# Minibinder design against bacterial orotate phosphoribosyltransferase

Target, orotate phosphoribosyltransferase: MRELLLKTGALLEGHFLLSSGKHSSNYIQCAKIFEYPKYGDMVGEMIARKISVHSPQVVIGPALGGIILAYTVARAIGARALFAEREDGVMKLRRNFEIQEGEKVAIVEDVTTTGGSVMEVKNLVESYGGVVCCIASIVDRSVEPLPFDVPFYSLIKLVFPIYEPGECPLCKQGIPLVKPGSRK

Starting binder: GGGGRLDYARALEMLNEIERLVEEGKYDEAKAVARELKEEAEAKKKPKIAVMAESIERILERDDYESVEEMLELFREHARRLRKLIKKEAAAQ

The two are predicted to dock like this:
């Protein structure tokens, strides 16, 4: 899995300026996987294999990062694919999407940190009478226990070192600081 | 019957039996108890318990693990979550 992330450019190694102003030796953007449909399909199949024991009838992910992932996972297991999106800050099913009473639902997202968005989607699914059977992500970046009361799967767990600018060993080594996604 | 509430004490006893049977390597018997727990939970309209019991049944049925230890780790995680769920629902009755 790590090799795939590096190959696609989803995982970068170096010296990065984060939006928080802190520094890290790593940066991750899982959208880069889906530039390559072959690799996106492989990731979807890997997740599908992990969650197949739950026999989900629906796979749902939060927009935007979860849309393509939910599709590729659902295709691999023979389920319906949905996505949730925010309307005025509130996670909702739009597009006349429905979840039937008693349907088994798997929730997927590309990167899990705190699990907050997944919990919003879980509450949404339950409000329709769906039963969340599992949660899965490509990358687990959590450092604290996740608030999930159902099984959770990931393809890889990556916890990156994060430094204050004045205490960054990469700065002391003279490695150039790069802002991720910048051409410069 | 299809009436009444799920007997949570019995559900916990069935989960204990599943765990004991798995420890003894009696996987077919453990699957049968997991299916009974699923059916009881369905009959008593406890879909969260039923779905998790079904997942345990399928974990024990699946035959494409790299090792028995891989299956056992997955089983133990699901058994732990199901126990917590049963206790939570018993407390909320």

Nothing was measured in the lab: every structure and every effect below was a computational prediction.

## Helix 3 and the adjoining loop

The first design carried M52L in binder helix 3, where methionine lay against the target's P151. Predicted affinity fell. Leucine still reached P151, so its branched shape may have fitted less well than the flexible methionine.

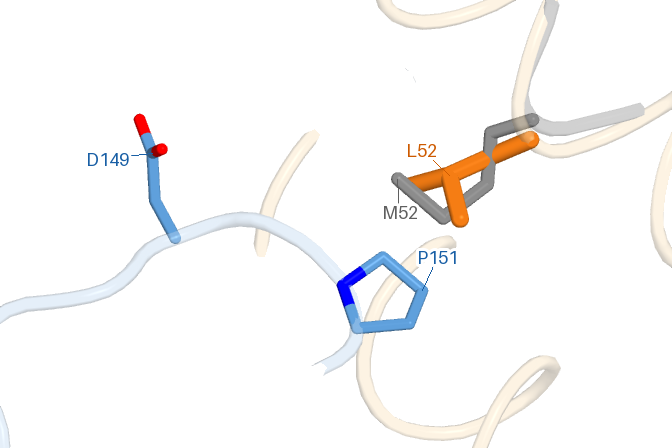
M52L beside target D149 and P151, with the old side chain in gray, the new one in orange and target residues in blue. In every panel, a dashed line is a polar contact in that particular model; a bond that most other predictions lack is treated as absent in the text.

M52Y replaced the same methionine, next to target P151, with an aromatic residue. Predicted binding was far weaker than for the starting design. No reliable binding pose emerged; possibly the rigid ring was too bulky for the space.

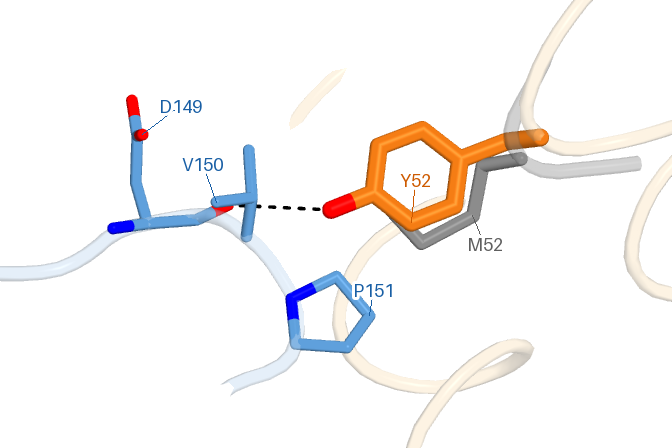
M52Y with target D149, V150 and P151.

R62H changed a loop arginine that rested on target V53. The mutation was computed to be unfavorable. Histidine kept that contact and binder M52 gained one with target V150, so the contacts did not explain the decline.

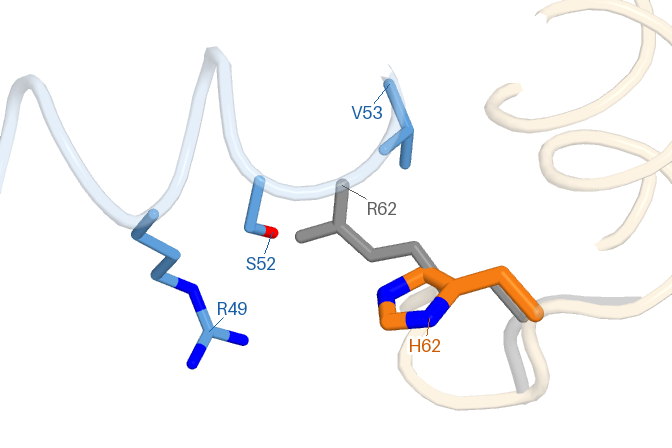
R62H with target R49, S52 and V53.

K48E reversed the charge of a helix 3 lysine that formed a salt bridge with target E126 and sat near target K122. Predicted affinity fell sharply. The binder could not be placed with confidence, plausibly because attraction to E126 had turned into repulsion.

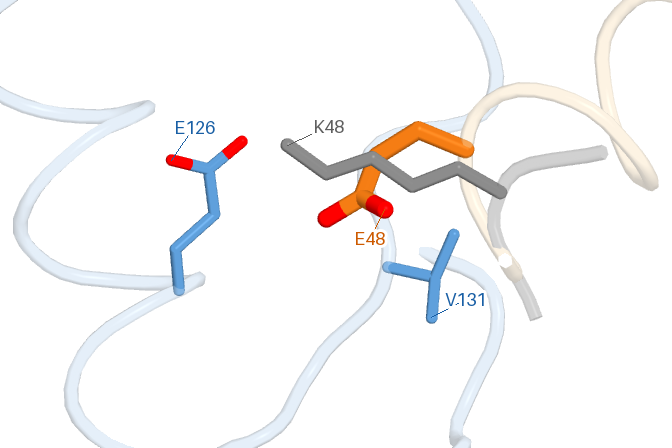
K48E with target E126 and V131.

V51I enlarged a valine nestled against target K104, V131 and C133. This design was expected to be a weaker binder than the starting one. Isoleucine kept those neighbors, but binder R58 and R81 lost hydrogen bonds to the target backbone at V53 and F148, respectively, and binder R62 came off V53. The extra methyl group may have nudged the surfaces apart.

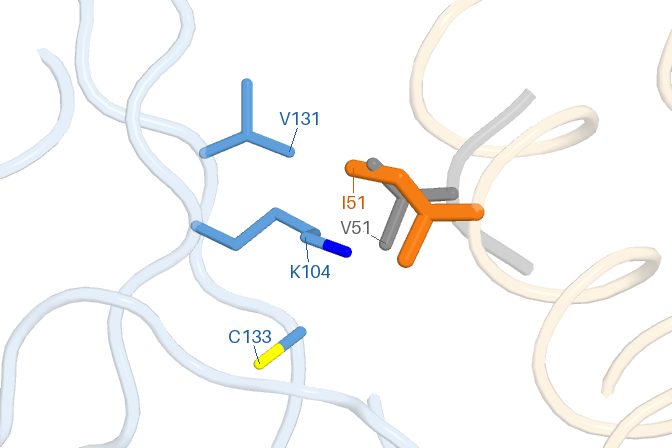
V51I with target K104, V131 and C133.

E54Q neutralized the glutamate that formed a salt bridge with target K104. The change was computed to be strongly unfavorable. The prediction gave no dependable pose. Since glutamine is about the size of glutamate, the missing negative charge was the likely cause.

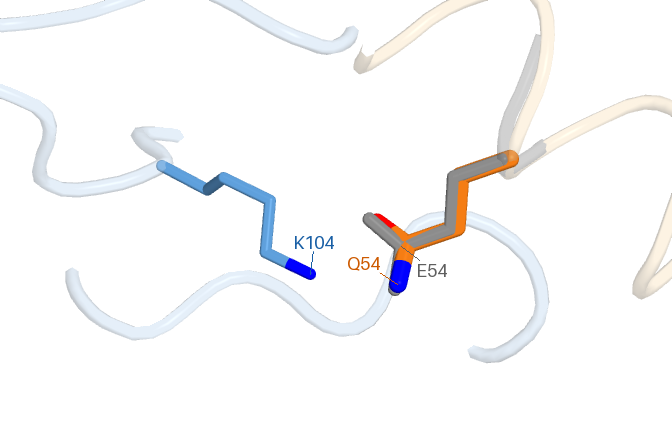
E54Q, overlaid on the earlier design's pose, with target K104.

## Helices 3 and 4 across target V53–S55 and F148–Y153

H78A trimmed a helix 4 histidine that hydrogen-bonded to target H54 and Y153 and pressed against H54 and P151. Predicted affinity rose, making this the best design so far. Alanine only grazed P151, and binder P47 left target V131. However, binder S55 now leaned on target H54, binder R58 lay against target S55, and binder R62 hydrogen-bonded to the backbone of target R49. Removing the ring probably let the binder settle into a better fit, worth more than the histidine's own bonds.

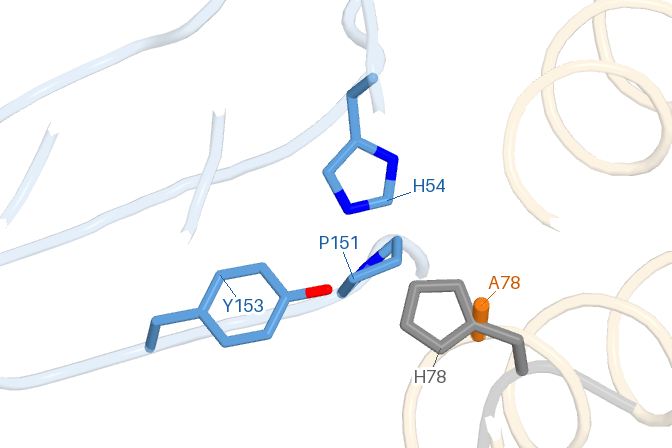
H78A with target H54, P151 and Y153.

E77L, made on the H78A design, replaced a helix 4 glutamate that touched target P151 and Y153 and hydrogen-bonded to the F152 backbone. Predicted binding was much weaker. The resulting pose was too uncertain to interpret, but a leucine side chain cannot form that bond, and this strand may need a slender polar partner.

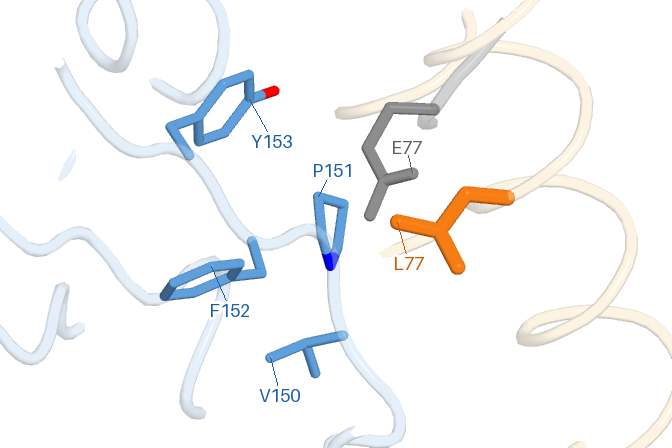
E77L with target V150, P151, F152 and Y153.

R81Q changed a helix 4 arginine that hydrogen-bonded to the target backbone at F148 and V150 and lay over V150 and P151. Predicted binding was stronger, and H78A+R81Q was carried forward as the best design so far. Glutamine preserved those interactions and also touched target D149. Binder R58 lost its hydrogen bond to the target V53 backbone and came near the like-charged K104. A shorter, neutral side chain may have suited the target loop more snugly, though the contacts left the reason unclear.

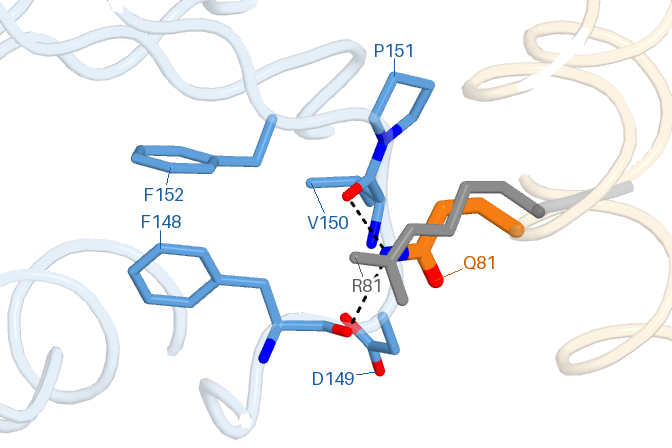
R81Q with target F148, D149, V150, P151 and F152.

R58L, in helix 3, replaced the arginine that contacted target V53, hydrogen-bonded to target S55 and sat near target K104. Relative to H78A+R81Q, predicted affinity fell. Leucine retained only the V53 contact, while binder R62 gained a hydrogen bond to target S52. Losing the hold on target S55 apparently outweighed any relief from charge repulsion.

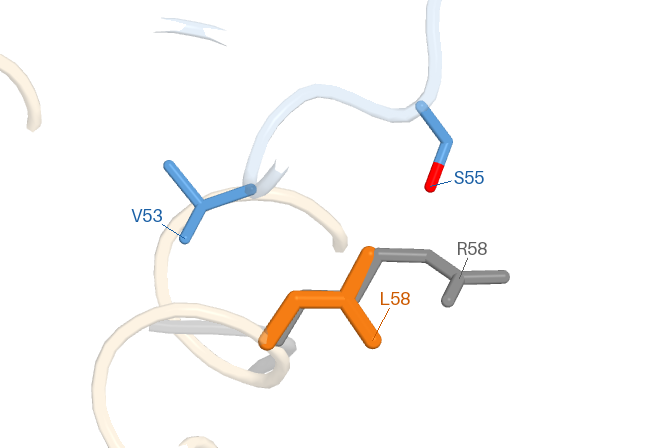
R58L with target V53 and S55.

E77Y put a ring in place of the glutamate that met target P151, Y153 and the F152 backbone. The design was expected to be a far weaker binder. Position 77 kept the hydrogen bond and the P151 contact but lost Y153. Binder R62 also stopped resting on target R49 and V53, and binder L74 left target K50, suggesting that the ring disturbed the wider fit.

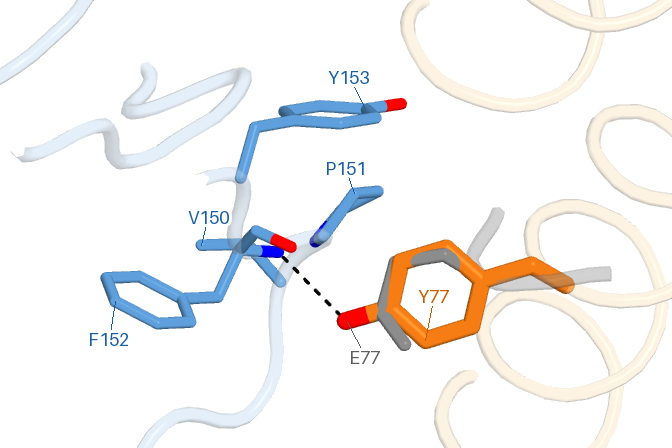
E77Y with target V150, P151, F152 and Y153.

## The binding face of helix 3 and the loop near target R49

S55T added a methyl group to the binder serine that touched and hydrogen-bonded to target H54. It was computed to be unfavorable. Threonine held on to H54 and also reached target V53, but binder R62 lost its own V53 contact, perhaps through crowding.

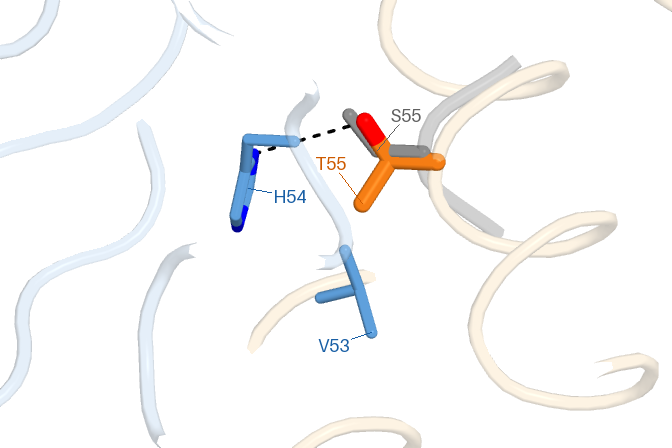
Binder S55T with target V53 and H54.

K48Y exchanged the lysine paired with target E126, near target K122, for tyrosine. Predicted affinity was essentially unchanged, and the mutation was not kept. Tyrosine hydrogen-bonded to target E126 and the V132 backbone and lay across E126, V131, V132 and V150. These gains may have been offset by the lost salt bridges, both at this position and between binder K88 and target D149.

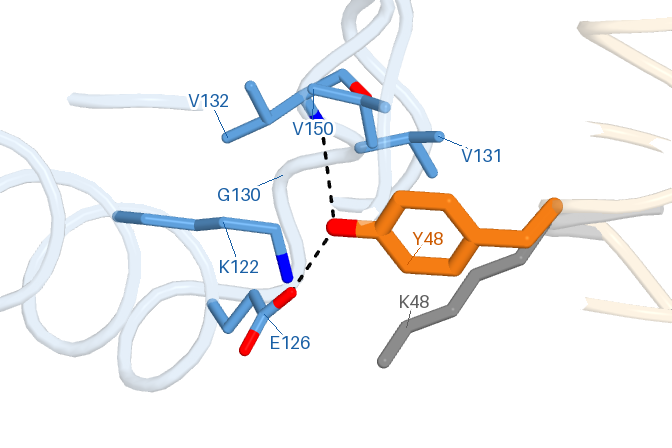
K48Y with target K122, E126, G130, V131, V132 and V150.

E54D shortened the acidic side chain bridging to target K104. Predicted binding stayed about level, so the best design so far kept its glutamate. Aspartate only brushed K104, and binder R62 slipped off target V53. Taken with E54Q, made on the starting design, this suggested that negative charge here mattered more than a close salt bridge.

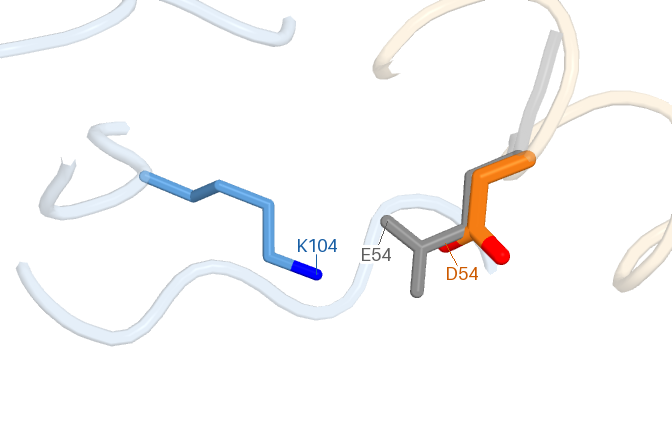
E54D with target K104.

Y65F removed the hydroxyl from a loop tyrosine in marginal contact with target R49 and V53. Predicted binding was weaker. Phenylalanine was just as peripheral, but binder D64 lost its salt bridge to target R49, so the hydroxyl may have helped position the loop.

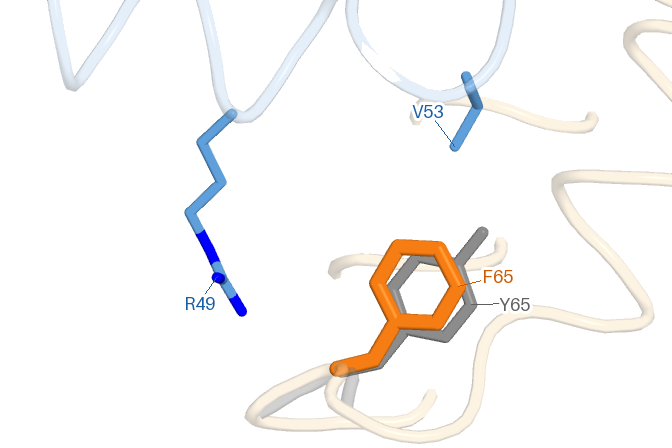
Y65F with target R49 and V53.

I59F enlarged a helix 3 isoleucine that sat against target V53. Predicted affinity fell steeply. Phenylalanine reached both V53 and H54, and the binder shifted on the target. Binder P47, M71 and L74 picked up target V131, P151 and D149, respectively, but the contacts that binder S55, R58 and R62 had gained with H78A disappeared. The ring probably pushed the binder out of that fit.

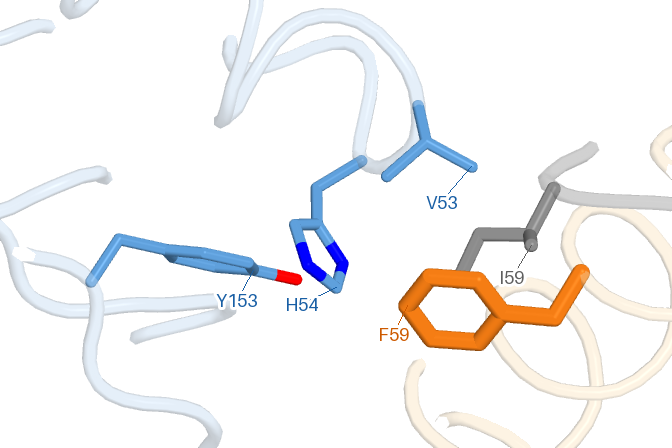
I59F with target V53, H54 and Y153.

## The whole interface

The best design overall was H78A+R81Q, expected to be a much stronger binder than the starting design, with a confidently predicted interface.

Final binder: GGGGRLDYARALEMLNEIERLVEEGKYDEAKAVARELKEEAEAKKKPKIAVMAESIERILERDDYESVEEMLELFREAARQLRKLIKKEAAAQ

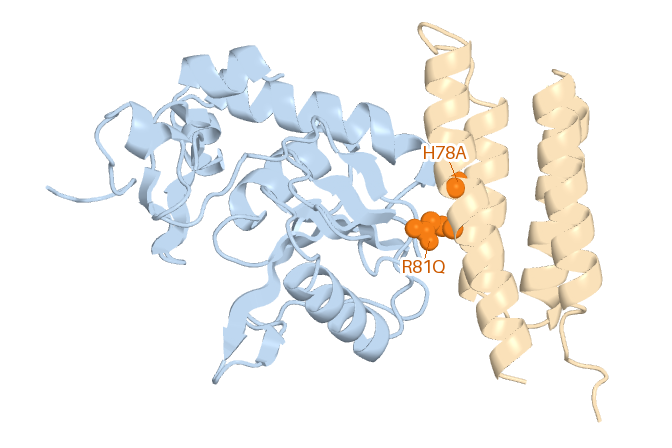
The final complex, with the target in pale blue, the binder in pale orange and the H78A+R81Q side chains as orange spheres.

On binder helix 4, the predictions favored a small residue at 78, flanked by polar side chains that hydrogen-bond to the target backbone: glutamate at 77 for F152, and glutamine at 81 for F148 and V150. On helix 3, they favored compact residues, with V51 against target K104, V131 and C133, S55 bonded to target H54, and I59 against target V53. Methionine was preferred at binder position 52, arginine at 58 and 62, and tyrosine at 65.

The predictions also favored an acidic residue at binder position 54, near target K104, and a partner for target E126 at 48, either lysine or tyrosine. Binder L74 lay against target K50, V53 and Y153, while salt bridges joined binder D64 and E70 to target R49, E73 to target K50, and K88 to target D149; none of these binder positions was varied.

The changes to avoid, by these predictions, were aromatic bulk at binder positions 52, 59 and 77, leucine at 77, negative charge at 48, and loss of the charge at 54. Even one added methyl group at 51 or 55 lowered predicted affinity.